The target was a DUF2247 domain-containing protein from Bacillaceae.

Target sequence: MNQGAVVWQFEKRKWRFGILAYLKMKHLDDFGELLNKVTEVYADFNYPEDMNSLINYLPPKDGYNPSQYSKDENLVRLINIFNDFLNKEQQNLQNDMTL

Starting binder sequence: LSEEVVVRILRSMSREQLAAVFKDNVKYIRGEPGVEDEEIDRLVDRLVDAVMYGSEDDEEEIERLLKELFRGKMSEEKIRFYVDLLVPVRLEQ

The predicted pose of the binder on its target:
């Protein structure tokens, strides 16, 4: 990976965070649409590995079996993962800003 | 999680950092990653200037630049979403 990609990698996460957080704010009542938009961001940012767990067409890595649960239960699970991802990303990005 | 937090994080980028992120992201979305393109780079620099140093009248300029940069790759709805996200980033003179 060239030096240019390394230098702005953290800033790319800031831009990605802005998009994802704003999507959550606009789609609070429509979890399905929100997750569709999150999948679009995943593609826009070249399929970053740290978003793999958010993507409904990728197999879960924690032994969770979607076929054992309702569509709504699977949706809520992904939204919880997404909320945790955003909280962690916000914390990481804000901590760097205070340095 | 609030709009103020989002804006603060986005404003933490310098002009140069924001421009670099957009130049790479635009080229990737257009299917041209890593390709040097002076026209795209110039349009991104104009976009970042309008976002960071523009007035309230520059919202239309931001929209025009986004439409040009992402022609054929981004819906009008997505363009408007980006405009709404970027306008509050502005540093008032």
């Amino acid at each position: 990976m060239n030096q240019g990609a390394v230098v702005w990698q953290f800033e790319k996460r800031k831009w990605r965070f802005g998009i994802l957080a704003y999507l959550k704010m606009k789609h609070l009542d429509d979890f399905g649409e929100l997750l569709n938009k999150v999948t679009e961001v995943y593609a826009d940012f070249n399929y970053p590995e740290d978003m793999n767990s958010l993507i409904n067409y990728l197999p879960p890595k924690d032994g969770y079996n979607p076929s054992q649960y309702s569509k709504d239960e699977n949706l809520v699970r992904l939204i919880n993962i997404f909320n945790d991802f955003l909280n962690k990303e916000q914390q990481n990005l804000q901590n760097d800003m205070t340095l | 999680l609030s709009e103020e937090v989002v804006v603060r994080i986005l404003r933490s980028m310098s002009r140069e950092q924001l421009a670099a992120v957009f130049k790479d992201n635009v080229k990737y979305i257009r299917g041209e990653p890593g390709v040097e393109d002076e026209e795209i780079d110039r349009l991104v620099d104009r976009l970042v200037d309008a976002v960071m140093y523009g007035s309230e009248d520059d919202e239309e300029e931001i929209e025009r630049l986004l439409k040009e940069l992402f022609r054929g790759k981004m819906s009008e709805e997505k363009i408007r979403f980006y405009v709404d996200l970027l306008v509050p980033v502005r540093l008032e003179q």

All structures and changes in binding described here were computed predictions, not measurements.

The first variant combined V6E and E77M. The binder's V6 had rested against target G18, while E77 only grazed target K37. Note: the pair was expected to weaken the complex greatly. No reliable binding arrangement emerged, perhaps because glutamate brought a charge against a glycine surface that offered no countercharge.

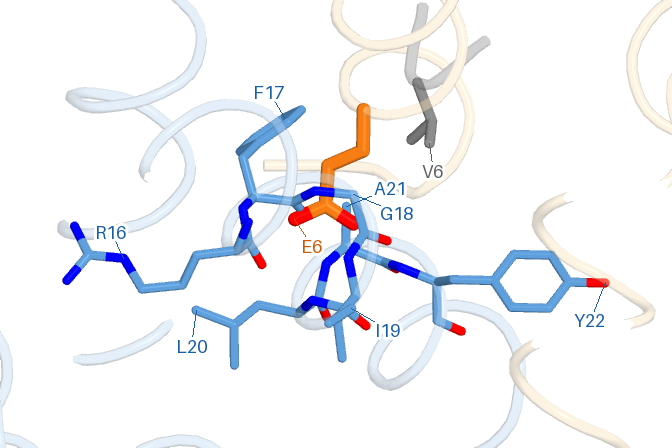
V6E overlaid on the earlier pose near target F17, G18 and Y22, with the old side chain gray, the new one orange and target residues blue. These views use one predicted model apiece and draw its polar contacts as dashes; a bond that most other predictions lack is treated as absent in the text.

Next came E3Q and L85N. Binder E3 had brushed target Y22 and M25, whereas L85 lay against W15, G18, I19 and Y22. This variant's predicted grip was far looser than the start's. Its placement was uncertain, and the likelier culprit was the polar asparagine on a hydrophobic patch.

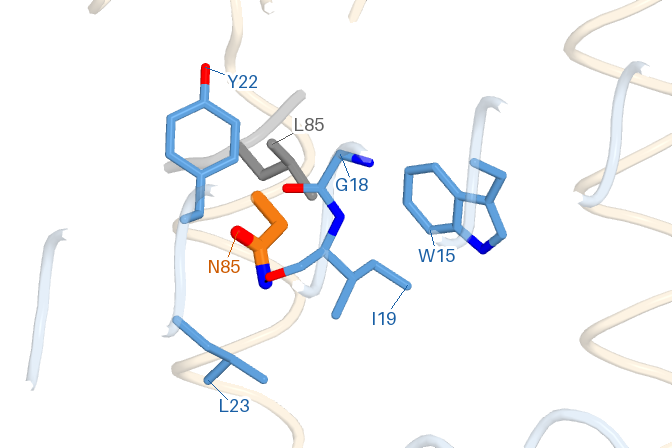
L85N beside target W15, G18, I19 and Y22.

L1K, I9L and L85Q were tried together. Binder L1 had touched target F17 and A21, I9 had met K14, F17, L93 and Q94, and L85 occupied its hydrophobic patch. With these swaps present, the modelled hold loosened sharply. The binder could not be placed confidently, possibly because two nonpolar contacts had turned polar.

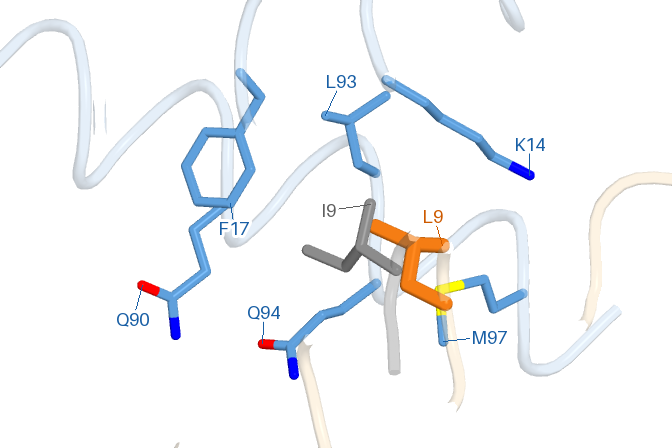
I9L overlaid on the earlier pose near target K14, F17, L93 and Q94.

I9Y was paired with F81L, which replaced a binder ring lying against target I19, Y22 and L23. These swaps were expected to weaken the complex severely. Y9 hydrogen-bonded to the backbone of target Q90 but left K14, and L81 no longer reached I19. The new bond apparently could not offset the altered packing.

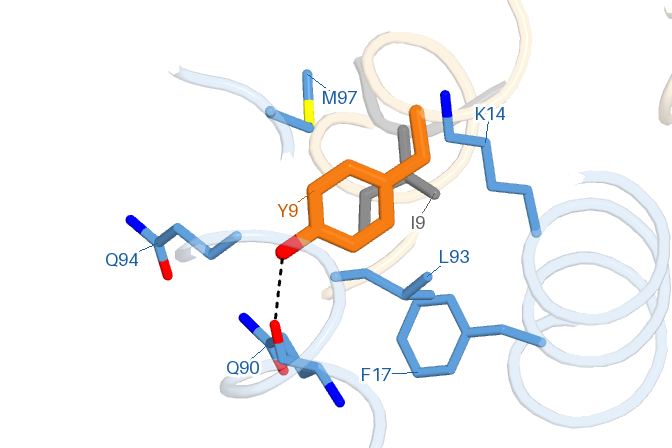
I9Y among target K14, F17, Q90, L93 and Q94.

Another variant carried R8L, F22N and L85K. Binder R8 had touched target M97, while F22 and L85 both met W15. Its computed grip was much looser, and no dependable pose was found. Surrounding the target's tryptophan with an amide and a charge was a plausible cause.

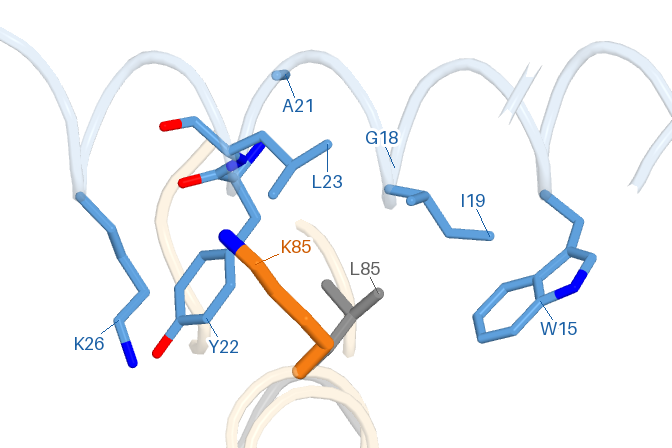
L85K overlaid on the earlier pose near target W15, G18, I19 and Y22.

V6I, F22L and Y28V followed. Binder V6 had touched target G18, F22 had touched W15, and Y28 had lain against D44 and N46, hydrogen-bonding to the latter. With all three present, the predicted hold tightened, and this variant became the incumbent, the design to build on and beat. I6 extended to target A21 and Y22, L22 kept W15, and V28 kept N46 without the hydrogen bond. Binder N25 also settled against target W15 and F45. Broader nonpolar packing may have helped, though no swap could be credited alone.

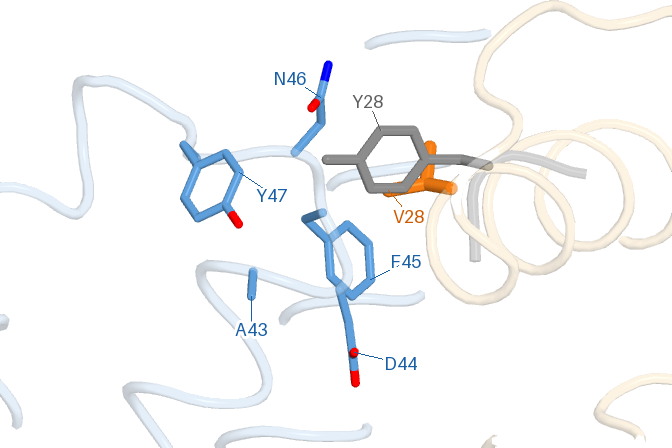
Y28V beside target D44, F45 and N46.

R8L returned alongside V21D. In the incumbent, R8 only skimmed target Q94 and M97, while V21 sat against E11, K12 and W15. Note: these swaps were expected to weaken the complex greatly. No trustworthy pose resulted. Aspartate would have faced both a like charge on target E11 and the ring of W15, probably a poor setting.

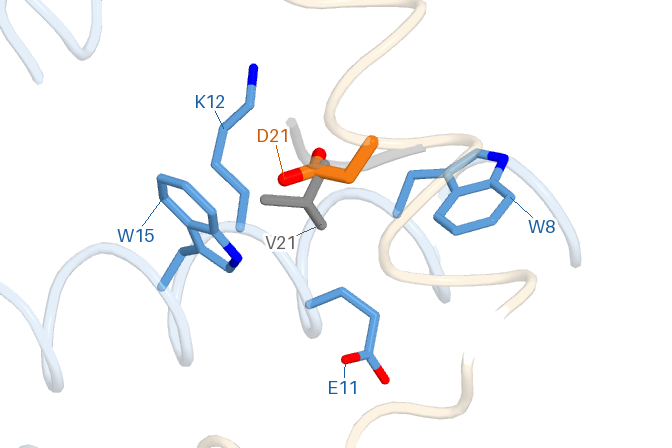
V21D near target E11, K12 and W15.

Q17F and F81Y came next. Binder Q17 had touched target W8 and E11, and F81 had met I19, Y22, L23 and K26. The predicted grip was looser than the incumbent's. F17 traded target W8 for V7, Y81 lost K26, and binder N25 slipped off W15 and F45. These shifts perhaps outweighed a new hydrogen bond from binder D84 to target Y22.

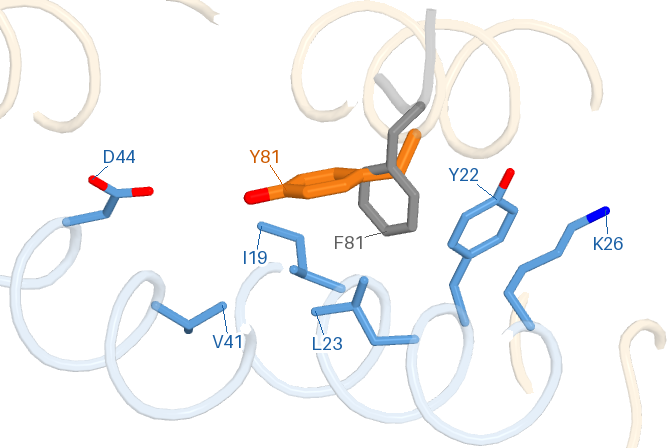
F81Y near target I19, Y22, L23 and K26.

Q17H, V28Y and L85F altered binder residues that had touched, respectively, target W8 and E11, target N46, and the patch from W15 to Y22. With them present, the modelled hold loosened. H17 kept only target E11, Y28 regained D44 and the hydrogen bond to N46, and F85 had the same neighbors as leucine. The contacts did not clearly explain the decline.

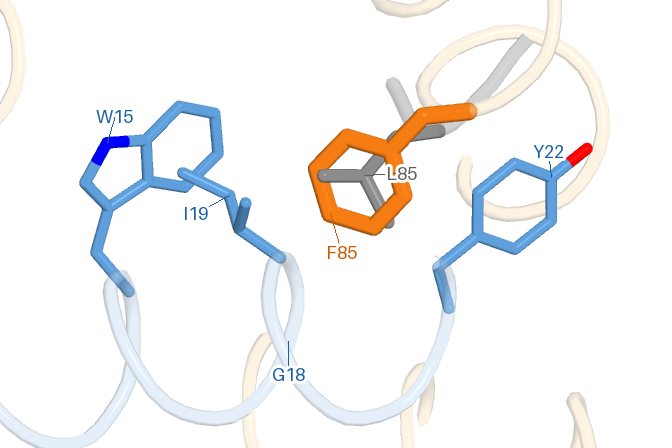
L85F against target W15, G18, I19 and Y22.

I9W and L86W enlarged two binder side chains, the first lying against target K14, F17 and Q94, the second against W15. They were expected to weaken the complex substantially. Both tryptophans kept those partners, and W9 added target L93. However, binder V5 left target Q90, N25 left W15, and K78 lost its salt bridge to E40, suggesting that the bulk had nudged the binder out of position.

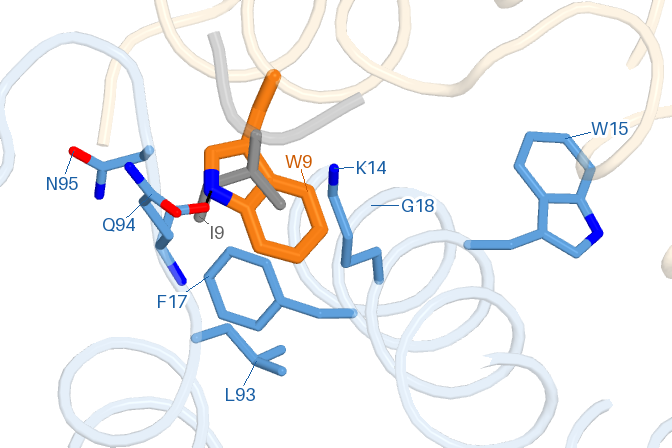
I9W among target K14, F17, L93 and Q94.

L18F was combined with N25F. Binder L18 had made no lasting target contact, while N25 touched W15 and F45 and hydrogen-bonded to W15 and the D44 backbone. The predicted grip was tighter, making this the new incumbent. F18 reached target W15, and F25 lay against W15, I19, D44 and F45. Enclosing the tryptophan with aromatic rings probably repaid the lost hydrogen bonds.

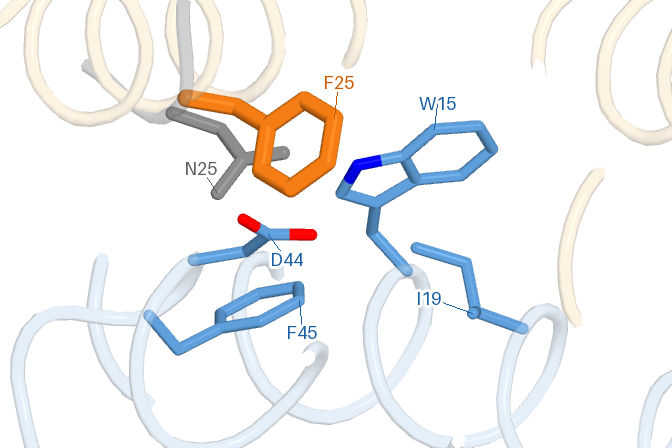
N25F among target W15, I19, D44 and F45.

I9L reappeared with V28L. Binder I9 had touched target K14, F17, L93, Q94 and M97, and V28 had touched N46. With both swaps present, the computed hold stayed about the same, and the incumbent remained. L9 lost target Q94, L28 gained F45, and polar links to E11 and K12 dropped away. Leucine seemed tolerable at both positions, although opposing effects could have cancelled.

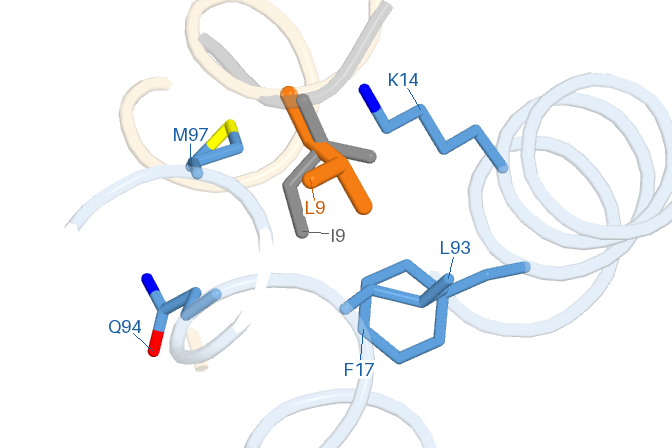
I9L among target K14, F17, L93, Q94 and M97.

V21Y and F25L changed the binder valine beside target E11, K12 and W15 and the ring beside W15, I19, D44 and F45. Note: the pair was expected to weaken the complex greatly. Y21 left target E11 and reached F45, L25 retained only D44, and binder Y82 and L85 both lost W15. The packing around the tryptophan appeared to have come apart.

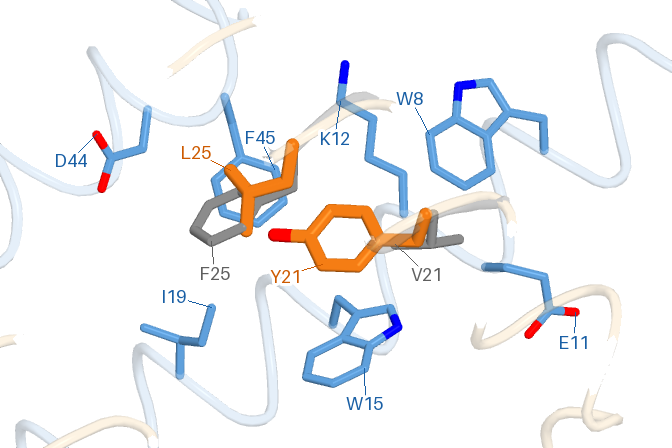
V21Y and F25L near target E11, K12, W15, I19, D44 and F45.

V21A trimmed that same valine, accompanied by M52L at a binder position with no persistent target contact. This variant's modelled grip was tighter, and it took over as incumbent. Binder A21 kept target E11 and W15 but lost K12, while L52 remained out of contact. No added contact explained the gain. Alanine may have eased crowding, or leucine may have steadied the binder's fold.

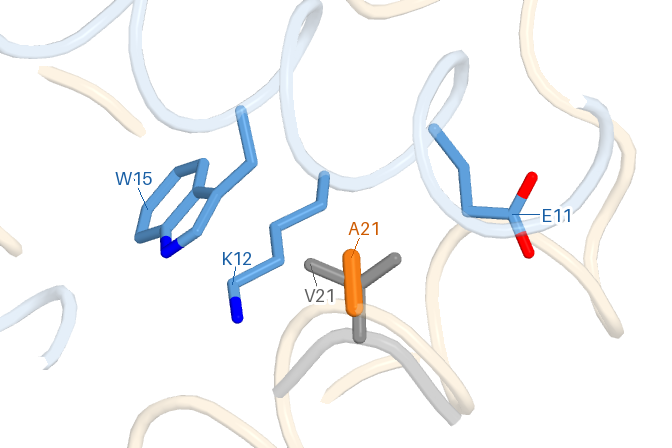
V21A beside target E11, K12 and W15.

I9K and Q17M were then tested. Binder I9 had met target K14, F17, Q94 and M97, and Q17 had met E11. With these swaps present, the predicted hold loosened sharply. M17 kept target E11, but K9 lost K14 and M97, and binder A21 came off W15. A positive charge near the target's K14, in largely nonpolar surroundings, was a likely liability.

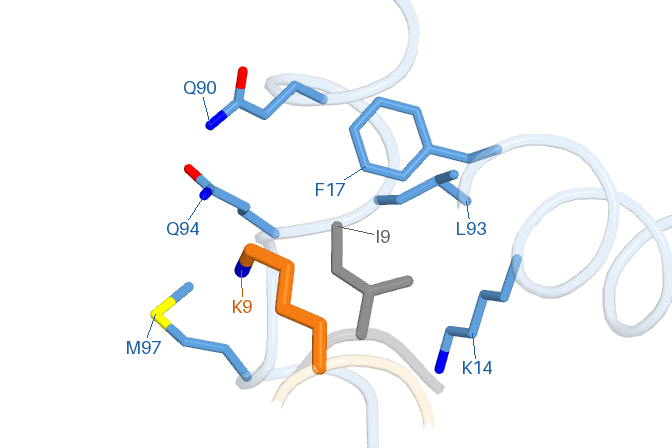
I9K near target K14, F17, Q94 and M97.

M13H, F81L and D84E arrived together. Binder M13 had touched target E11 and K14, F81 had covered I19, Y22 and L23, and D84 had touched Y22. They were expected to weaken the complex severely. No convincing pose was obtained. Losing the ring at binder position 81 may again have mattered, but the swaps could not be separated.

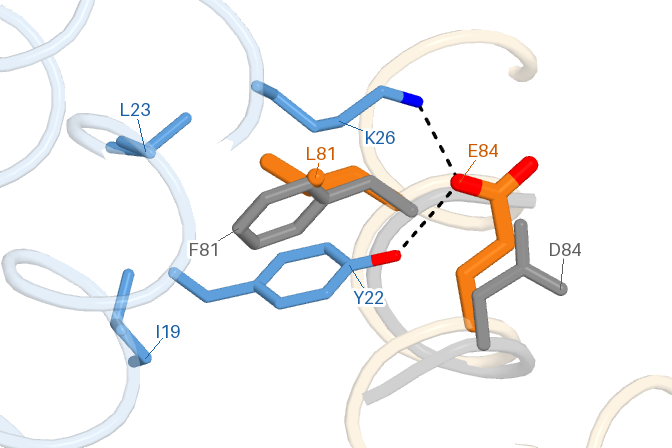
F81L and D84E near target I19, Y22 and L23.

I6V and L22F restored two starting residues. Binder I6 had touched target G18, A21 and Y22, and L22 had touched W15. The computed grip was looser than the incumbent's. V6 kept target G18 and found M25 but lost A21 and Y22. F22 still met W15, although the binder's own A21 no longer did. At least one of I6 and L22 therefore seemed useful.

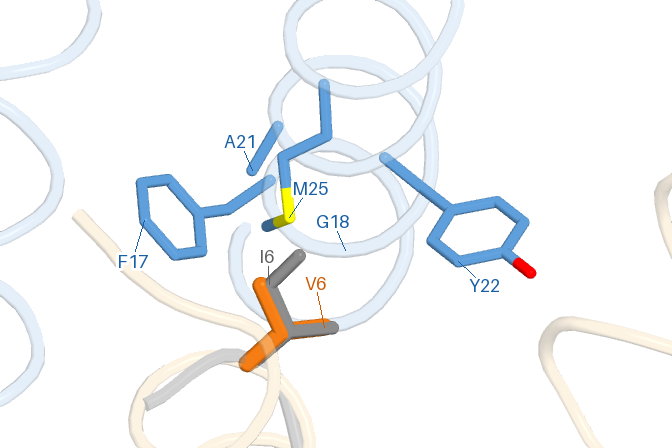
I6V near target G18, A21, Y22 and M25.

A21L and K78R replaced the binder alanine against target E11 and W15 and the lysine salt-bridged to E40 and D44. With both present, the predicted hold loosened. Both new residues kept the same partners, so the contacts gave no clear reason, though crowding at position 21 would fit the earlier variants.

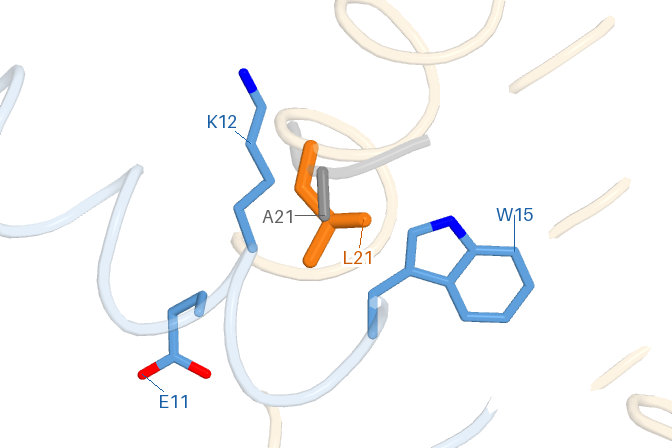
A21L beside target E11, K12 and W15.

The best design overall carried V6I, L18F, V21A, F22L, N25F, Y28V and M52L. It was predicted to bind far better than the start, with a confidently modelled interface.

Final binder sequence: LSEEVIVRILRSMSREQFAAALKDFVKVIRGEPGVEDEEIDRLVDRLVDAVLYGSEDDEEEIERLLKELFRGKMSEEKIRFYVDLLVPVRLEQ

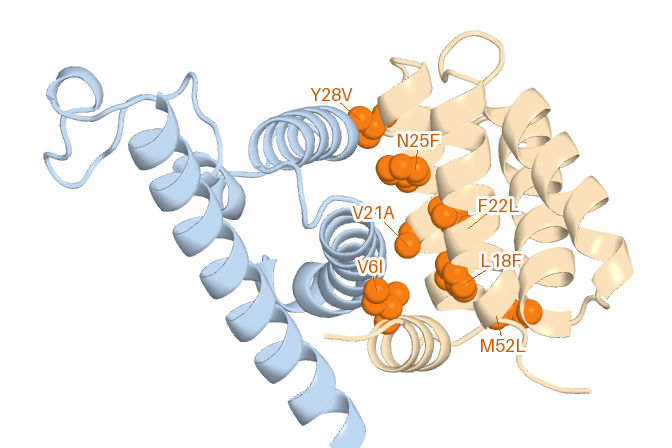
The final complex, with the target pale blue, the binder pale orange and side chains that differ from the start shown as orange spheres.

Above all, the predictions favored a hydrophobic enclosure for target W15, built from binder L10, F18, A21, L22, F25, Y82, L85 and L86. They favored aromatic rings at binder positions 18 and 25 and a small side chain at 21. Along the neighboring target surface from G18 to L23, they preferred isoleucine at binder position 6, phenylalanine at 81 and leucine at 85. Binder position 9, facing target K14 and F17, suited isoleucine or leucine. At the edges, the best design kept a hydrogen bond from binder S12 to target K14 and salt bridges from binder E77 to target K37 and from binder K78 to target E40 and D44.

The predictions disfavored variants with polar or charged residues at binder positions 6, 9, 21 or 85, large rings at 9 or 21, or leucine in place of F25 or F81. Because swaps always came in groups, these preferences remained inferences, but close nonpolar fit generally seemed to count for more than extra bulk or an added hydrogen bond.